Mutational analysis of a nanobody designed against a tail assembly chaperone

The target was a tail assembly chaperone from Amycolatopsis.

Target sequence: MTNTYSLDSLKADLDKEFAPLKLEVAGEELVLRNLMRVGEKDREAVLGALKAVEALNIDEENTSPEDISVLARHIETILVIVTANGKGQKLADAVNGDVALSMRIVELWVEATQPGEAENSPA

Starting nanobody, numbered sequentially along the chain: QVKLQQSGGGLVQPGGSLRLSCAASESDLVFSRMGWYRQAPGNQRELVATIMRAGTTKYADSVKGRFTISRDNAKNTVYLQMNNLEPGDTAVYYCNLASLPDLLNSDGYWGQGTQVTVSS

This is the structural model for those sequences.
């Protein structure tokens, strides 16, 4: 038994721990990466888009078409950034401005990034 | 800062039902996950169910079909309807709220815990 590791084996382990969302789009499997597997600059851009969405203060009673359009653009930015192998635009094209679909994809992507256990207990 | 106030819980016989509630003090996170975790003595905390703001749900296999999670976004409140309770459901149940930025750096916010005891 050995504790020797290679960079490739460590990456494979991290792909299991920080699993992506895999989504079939027009016969191709697209990979939406876990944020822990995205570079710092791209992660900051995703967080910036999320903060911009929160600043819209969208609620069910008072949402304008303009706010929906801004929301959709920020969601598209998130999806393009996290999609691996330069395939973000293919995903964005397939969604084709369908805000409900894009929000559901983000929700599924969030679910995929939470495989772990809660290790910290409330005091 | 967000505070989570839990209610419900208690002692119930096997086969009985309980409903848990959890209200968050802060509103309107577009991509937020609320949910319930539970911890029995000597065990690690485990997922029970989660629900996203737009309605996507996830359940642990052990509770699927018996528990139902629901969410009232206007009240920032999540509910867990627990039916057909079994002794193995005995645990402290914790409410959790997390948004995408919190998922990167922490587990989000946790409620104080509510004891559920299933005993004949």
């Amino acid at each position: 038994m050995t504790n020797t590791y290679s960079l490739d084996s460590l990456k494979a382990d991290l792909d299991k721990e920080f699993a992506p969302l895999k989504l079939e789009v027009a016969g191709e499997e697209l990979v939406l990466r876990n944020l822990m597997r995205v570079g710092e600059k791209d992660r900051e851009a995703v967080l910036g888009a999320l903060k911009a969405v929160e600043a819209l203060n969208i609620d069910e009673e008072n949402t304008s078409p303009e706010d929906i359009s801004v929301l959709a653009r920020h969601i598209e930015t998130i999806l393009v950034i996290v999609t691996a192998n330069g395939k973000g635009q293919k995903l964005a094209d397939a969604v084709n401005g369908d805000v409900a679909l894009s929000m559901r994809i983000v929700e599924l992507w969030v679910e995929a990034t939470q495989p772990g256990e809660a290790e910290n207990s409330p005091a | 800062q967000v505070k989570l106030q839990q209610s419900g819980g208690g002692l119930v016989q096997p086969g009985g039902s309980l409903r848990l509630s959890c209200a968050a003090s802060e509103s309107d996170l577009v991509f937020s996950r609320m949910g319930w975790y539970r911890q029995a003595p000597g065990n690690q905390r485990e997922l029970v169910a989660t629900i996203m703001r737009a309605g996507t749900t996830k359940y642990a296999d052990s509770v699927k079909g018996r528990f139902t999670i629901s969410r009232d976004n206007a009240k920032n409140t999540v509910y867990l309807q627990m039916n057909n309770l079994e002794p193995g459901d005995t645990a402290v149940y914790y409410c959790n709220l997390a948004s995408l930025p919190d998922l990167l750096n922490s587990d989000g916010y946790w409620g104080q815990g509510t004891q559920v005891t299933v005993s004949s």

Every structure and binding outcome described here was predicted by computation rather than measured.

(1) The first candidate, p.Asp28Ile + p.Leu29Arg + p.Met52Lys, was expected to reduce affinity relative to the starting design, which remained the current lead. Originally, Asp28 in CDR1 lay near the like-charged target Asp59, Leu29 rested against target Glu54, and Met52 in CDR2 covered target Glu107 and Val110. The mutant could not be placed reliably on the target. A charged lysine may have been a poor partner for the nonpolar valine, although no mutation was isolated.

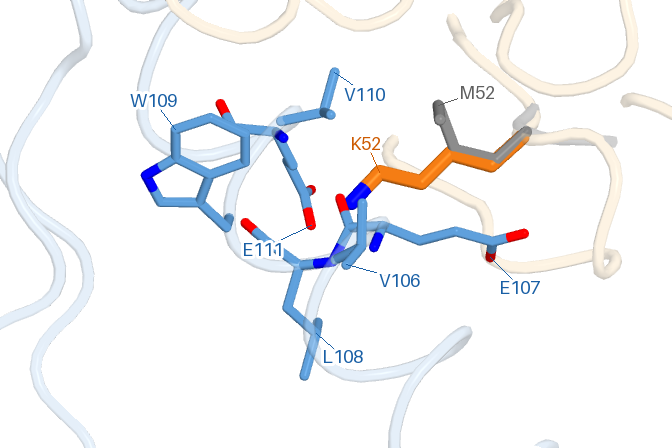
The p.Met52Lys site overlaid on the earlier pose, with the old side chain in gray, the new one in orange and target residues Val106 to Glu111 in blue. Only one of the repeated predictions is pictured each time, with dashes for its possible hydrogen bonds; the description keeps to bonds found in a majority of the models.

(2) In CDR2, p.Gly55Ser left predicted affinity essentially unchanged and was not retained. Glycine and serine both only grazed target Glu107, so the added hydroxyl apparently found no useful partner.

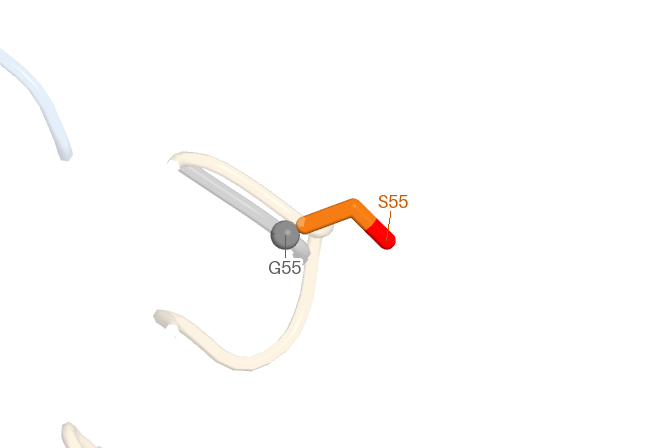
The p.Gly55Ser site, with no target residue near enough to be drawn.

(3) The CDR3 candidate p.Ser99Ile + p.Leu104Pro + p.Asp107Glu was inferior by the score and was discarded. Binder Ser99 and Asp107 had made only marginal contact, whereas Leu104 had nestled against target Leu35 and Leu47. No dependable binding mode emerged for the mutant. Proline, which is shorter than leucine and constrains the backbone, may have disrupted that hydrophobic contact.

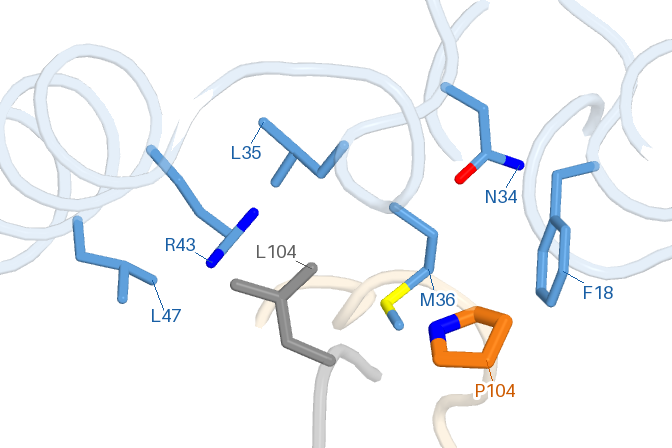
The p.Leu104Pro site overlaid on the earlier pose, near target Leu35, Met36, Arg43 and Leu47.

(4) With p.Phe31Ser + p.Arg33Tyr + p.Lys58Arg, affinity was expected to fall, and the current lead was kept. Phe31 in CDR1 had occupied a hydrophobic patch formed by target Leu50, Ile75, Met103 and Val106. Binder Arg33 had brushed target Gln114, and Lys58 had lain against target Glu111. The mutant's position was uncertain, but replacing a large aromatic ring with a small polar group was a plausible cause of the decline.

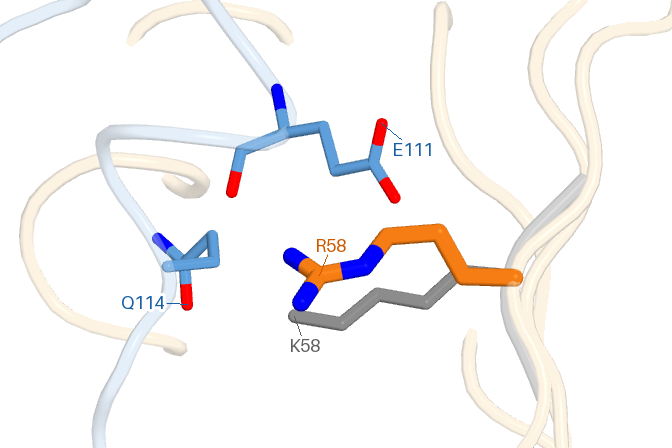
The p.Lys58Arg site overlaid on the earlier pose, beside target Glu111 and Gln114.

(5) The CDR2 mutation p.Ala54Gly was expected to enhance affinity, and this candidate became the current lead. Glycine preserved alanine's backbone hydrogen bond to target Glu107 and added one to target Arg104. Elsewhere, binder Pro101 gained contact with target Lys51, while Thr56 lost its backbone bond to target Glu107. Removing the methyl group may have let the loop settle differently against the target helix.

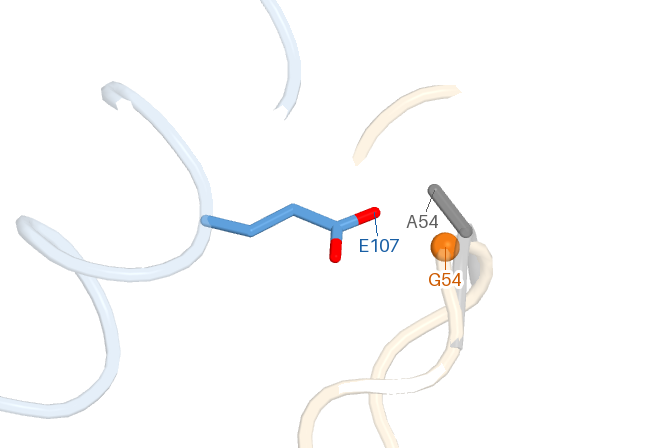
The p.Ala54Gly site beside target Glu107.

(6) The candidate p.Asp28Asn + p.Val30Ile + p.Gly54Leu was about level with the current lead by the score and was not adopted. Binder Asn28 removed the like-charge pairing with target Asp59 and hydrogen-bonded to target Asn57. Ile30 kept valine's contacts and also reached target Ile58. Leu54 lay against target Met103 and Glu107 but lacked the backbone bond to target Arg104. Gains and losses may have cancelled.

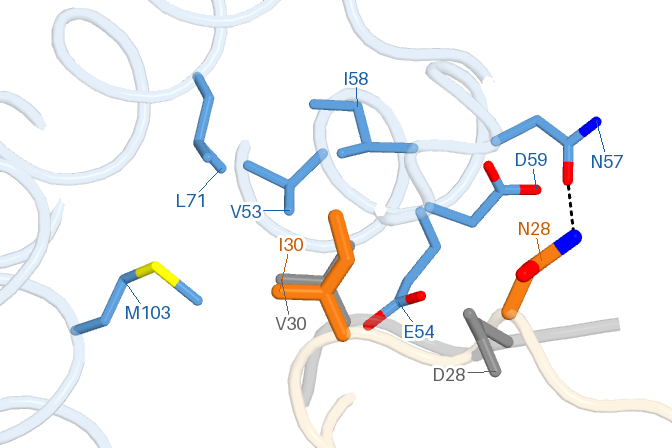
The p.Asp28Asn and p.Val30Ile sites near target Val53, Glu54, Asn57, Ile58 and Asp59.

(7) No appreciable change in affinity was predicted for p.Leu100Ala in CDR3, and the current lead stood. Alanine still touched target Leu50 and Val110, and binder Arg33 gained a hydrogen bond to target Gln114. Leucine's extra bulk therefore appeared dispensable.

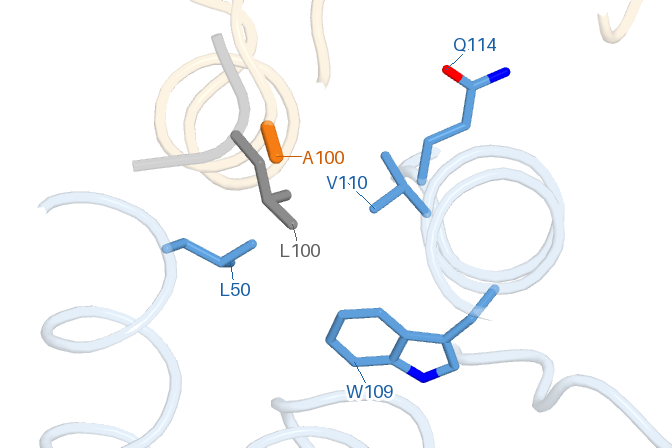
The p.Leu100Ala site with target Leu50, Trp109, Val110 and Gln114.

(8) The CDR1 mutation p.Leu29Ile was inferior by the score and was dropped. Both side chains rested against target Glu54, so the contacts did not explain the difference.

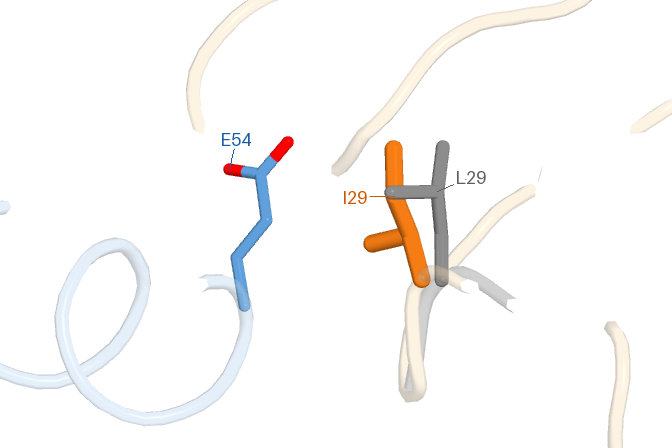
The p.Leu29Ile site beside target Glu54.

(9) Combining p.Leu29His + p.Ser99Asn + p.Leu100Ala gave a candidate that was superior by the score, and all three mutations were carried forward. Binder His29 kept the contact with target Glu54, added target Val53 and hydrogen-bonded to the backbone of target Leu50, which a leucine side chain cannot do. Binder position 99 had no stable partner before or after. Ala100 retained target Leu50 but not Val110, and Pro101 lost target Lys51. Since p.Leu100Ala alone had been neutral, histidine was a plausible contributor, but its effect was not isolated.

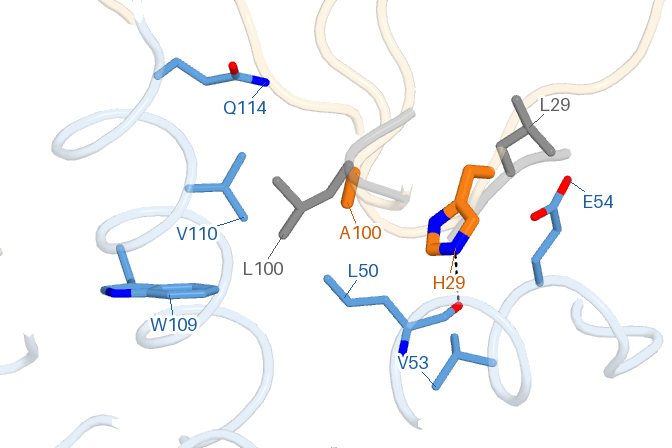
The p.Leu29His and p.Leu100Ala sites near target Leu50, Val53, Glu54 and Val110.

(10) On its own, p.Val30Ile was expected to leave affinity much as it was, and valine was kept. This CDR1 valine had only skimmed the target, whereas isoleucine packed against target Val53, Ile58 and Met103. As in candidate 6, more nonpolar contact here brought no evident benefit.

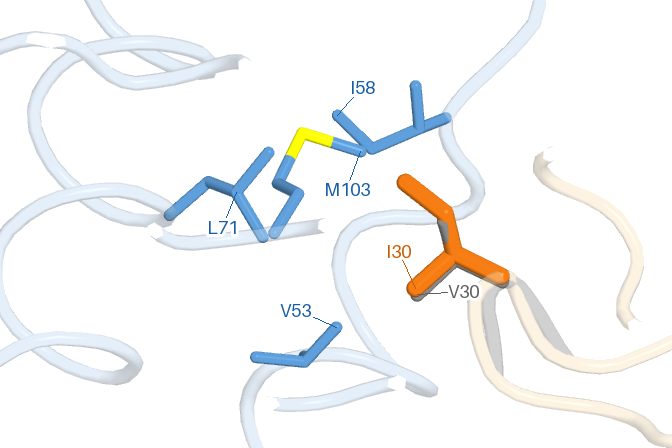
The p.Val30Ile site with target Val53, Ile58, Leu71 and Met103.

(11) Reduced affinity was predicted for the CDR3 candidate p.Pro101Leu + p.Leu103Tyr + p.Leu104Glu, which was set aside. Binder Leu101 added target Val110 to proline's contact with target Leu50, and position 103 switched from target Gln114 to Leu35. Glu104 had no persistent partner, whereas leucine had contacted target Leu35 and Arg43. The nanobody shifted, gaining framework contacts with target Ser121 while losing packing at its own Arg33, Lys58 and Ala100. Placing a carboxylate at a largely nonpolar contact may have contributed.

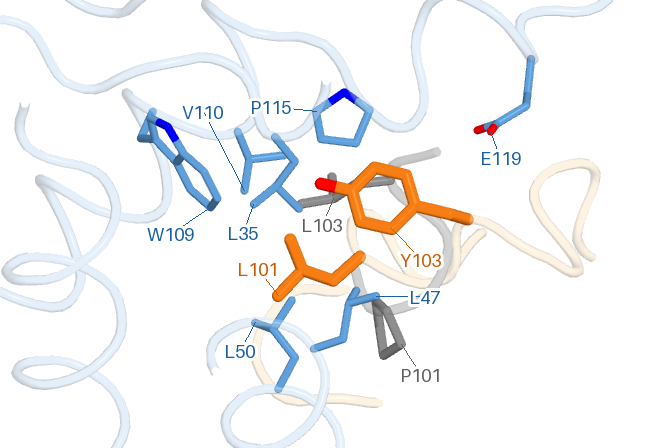
The p.Pro101Leu and p.Leu103Tyr sites near target Leu35, Leu47, Leu50, Trp109 and Val110.

(12) The candidate p.Phe31Ala + p.Arg33Lys + p.Thr56Lys was far inferior by the score and was rejected. In the current lead, Phe31 sat among target Val53, Ile75, Met103, Val106 and Glu107, Arg33 formed a salt bridge with target Glu111, and Thr56 hydrogen-bonded to target Glu107. Modelling yielded no trustworthy complex for the mutant. Loss of the aromatic ring was again a likely factor, although either lysine could also have disturbed a polar contact.

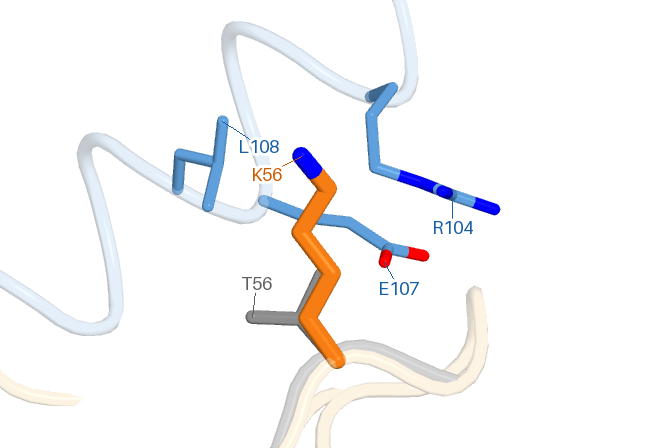
The p.Thr56Lys site overlaid on the earlier pose, with target Arg104, Glu107 and Leu108.

(13) In CDR3, p.Pro101Ser was expected to enhance affinity and was incorporated into the current lead. Serine maintained proline's contact with target Leu50, added target Lys51, and hydrogen-bonded to target Glu54 through both backbone and side chain. Unlike proline, serine offers an amide hydrogen and a hydroxyl, which probably suited this acidic residue. Binder His29 and Ala100 also gained hydrogen bonds to target Glu54, and Lys58 formed a salt bridge with target Glu111.

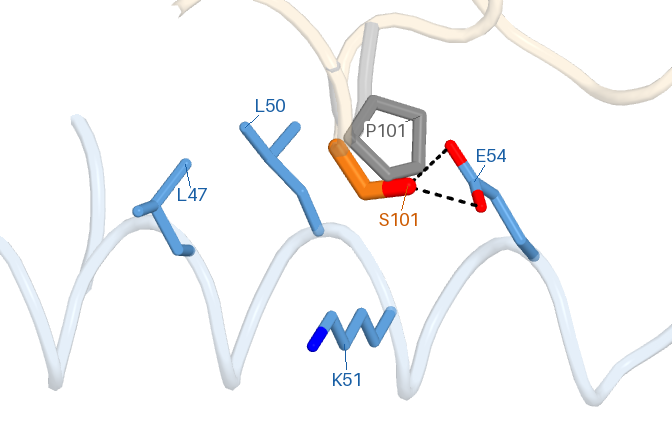
The p.Pro101Ser site with target Leu47, Leu50, Lys51 and Glu54.

(14) A large reduction in affinity was expected from p.Phe31Val + p.Gly54Tyr + p.Ser106Gln, and none was kept. Binder Val31 scarcely reached the hydrophobic patch that phenylalanine had filled. Tyr54 touched target Met103 and made backbone hydrogen bonds to target Arg104 and Glu107, while binder position 106 stayed peripheral. The nanobody moved, and despite new CDR2 contacts it lost the Lys58 salt bridge and some packing by Ala100 and Ser101. The result was consistent with an anchoring role for Phe31, though the bulky tyrosine may have shared responsibility.

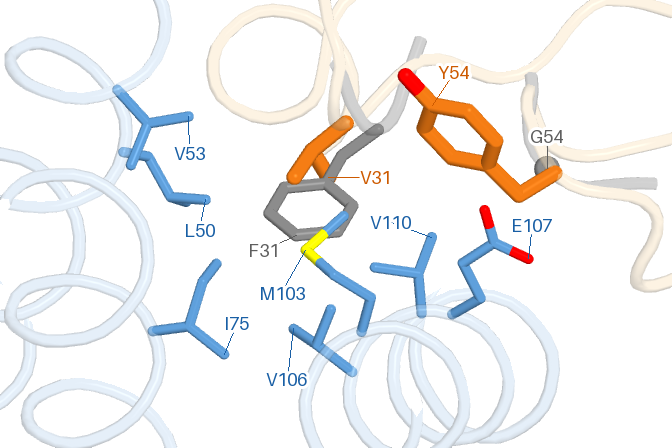
The p.Phe31Val and p.Gly54Tyr sites near target Val53, Ile75, Met103, Val106 and Glu107.

(15) The reversion p.Ala100Leu was inferior by the score, so alanine stayed. Both residues contacted target Leu50 and Val110 and made a backbone hydrogen bond to target Glu54. Although some packing was gained elsewhere, binder Lys58 lost its salt bridge with target Glu111, and Leu103 parted from target Leu35 and Trp109. The larger side chain may have displaced other contacts. Because the two residues had been equivalent in candidate 7, the preference appeared to depend on the surrounding sequence.

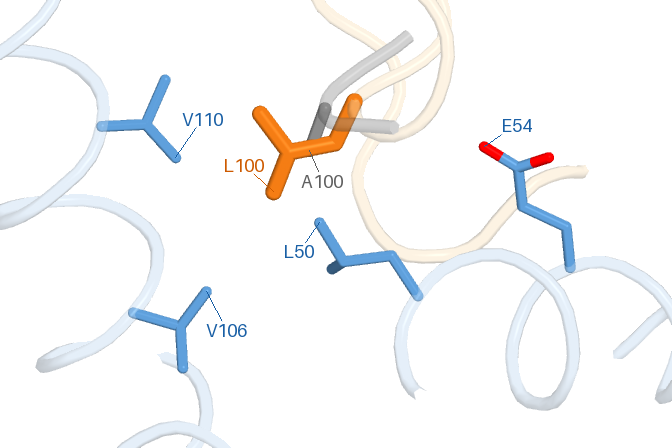
The p.Ala100Leu site with target Leu50, Glu54, Val106 and Val110.

(16) The CDR3 candidate p.Leu103Phe + p.Leu104Phe + p.Ser106Met was expected to reduce affinity and did not replace the current lead. Binder Phe103 kept target Leu35 but exchanged target Trp109 and Gln114 for Met36 and Pro115. Phe104 traded target Leu35 for Leu47, and Met106 lost serine's faint contact with target Asn120. The salt bridge between binder Arg33 and target Glu111 also disappeared. Rigid rings may have fitted this surface less well than the leucines.

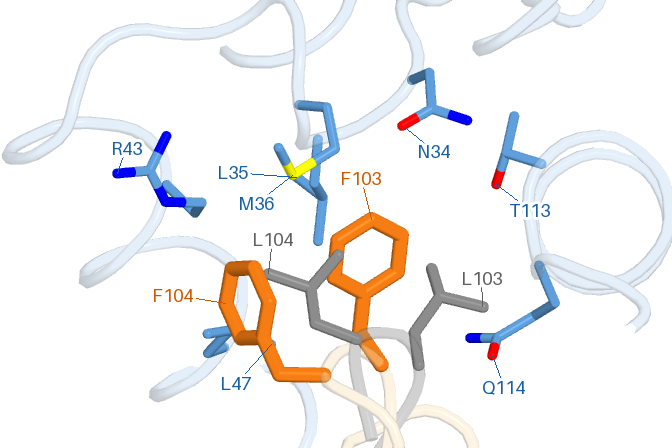
The p.Leu103Phe and p.Leu104Phe sites near target Leu35, Met36, Arg43, Leu47 and Gln114.

The best design overall was candidate 13, carrying p.Leu29His + p.Ala54Gly + p.Ser99Asn + p.Leu100Ala + p.Pro101Ser. It was far superior to the starting design by the score, and its interface was predicted with moderate confidence.

Final sequence: QVKLQQSGGGLVQPGGSLRLSCAASESDHVFSRMGWYRQAPGNQRELVATIMRGGTTKYADSVKGRFTISRDNAKNTVYLQMNNLEPGDTAVYYCNLANASDLLNSDGYWGQGTQVTVSS

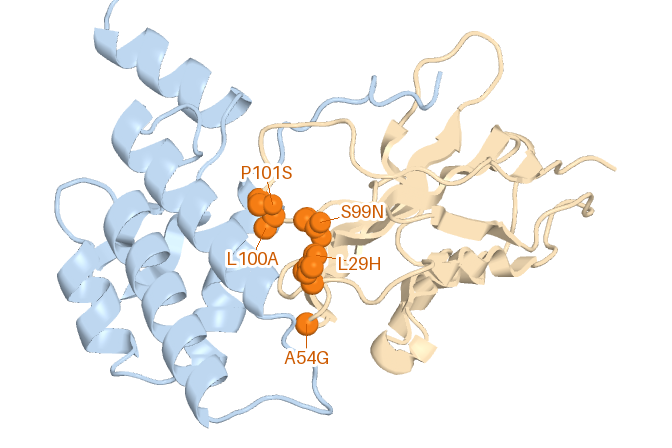
The whole final complex, with the target in pale blue, the nanobody in pale orange and the side chains that differ from the start as orange spheres.

The predictions favored a binder that covered two nonpolar regions: an aromatic Phe31 against target Val53, Ile75, Met103 and Val106, and aliphatic Leu103 and Leu104 around target Leu35. These assignments were inferred from contacts and combined mutations. Single mutations supported small residues at three binder positions: Gly54 against target Glu107, Ser101 as a hydrogen-bond donor to target Glu54 and, in the final background, Ala100 against target Leu50 and Val110. Other polar groups complemented the target's glutamates, with binder His29 at Glu54, Thr56 at Glu107, the positively charged Arg33 and Lys58 at Glu111, and the unvaried Arg53 at Glu60.

The predictions disfavored combinations that shrank binder Phe31, placed proline or glutamate at position 104, or replaced the leucines at 103 and 104 with aromatic residues, as well as isoleucine at position 29. Adding bulk at binder positions 30 or 55 brought no predicted gain.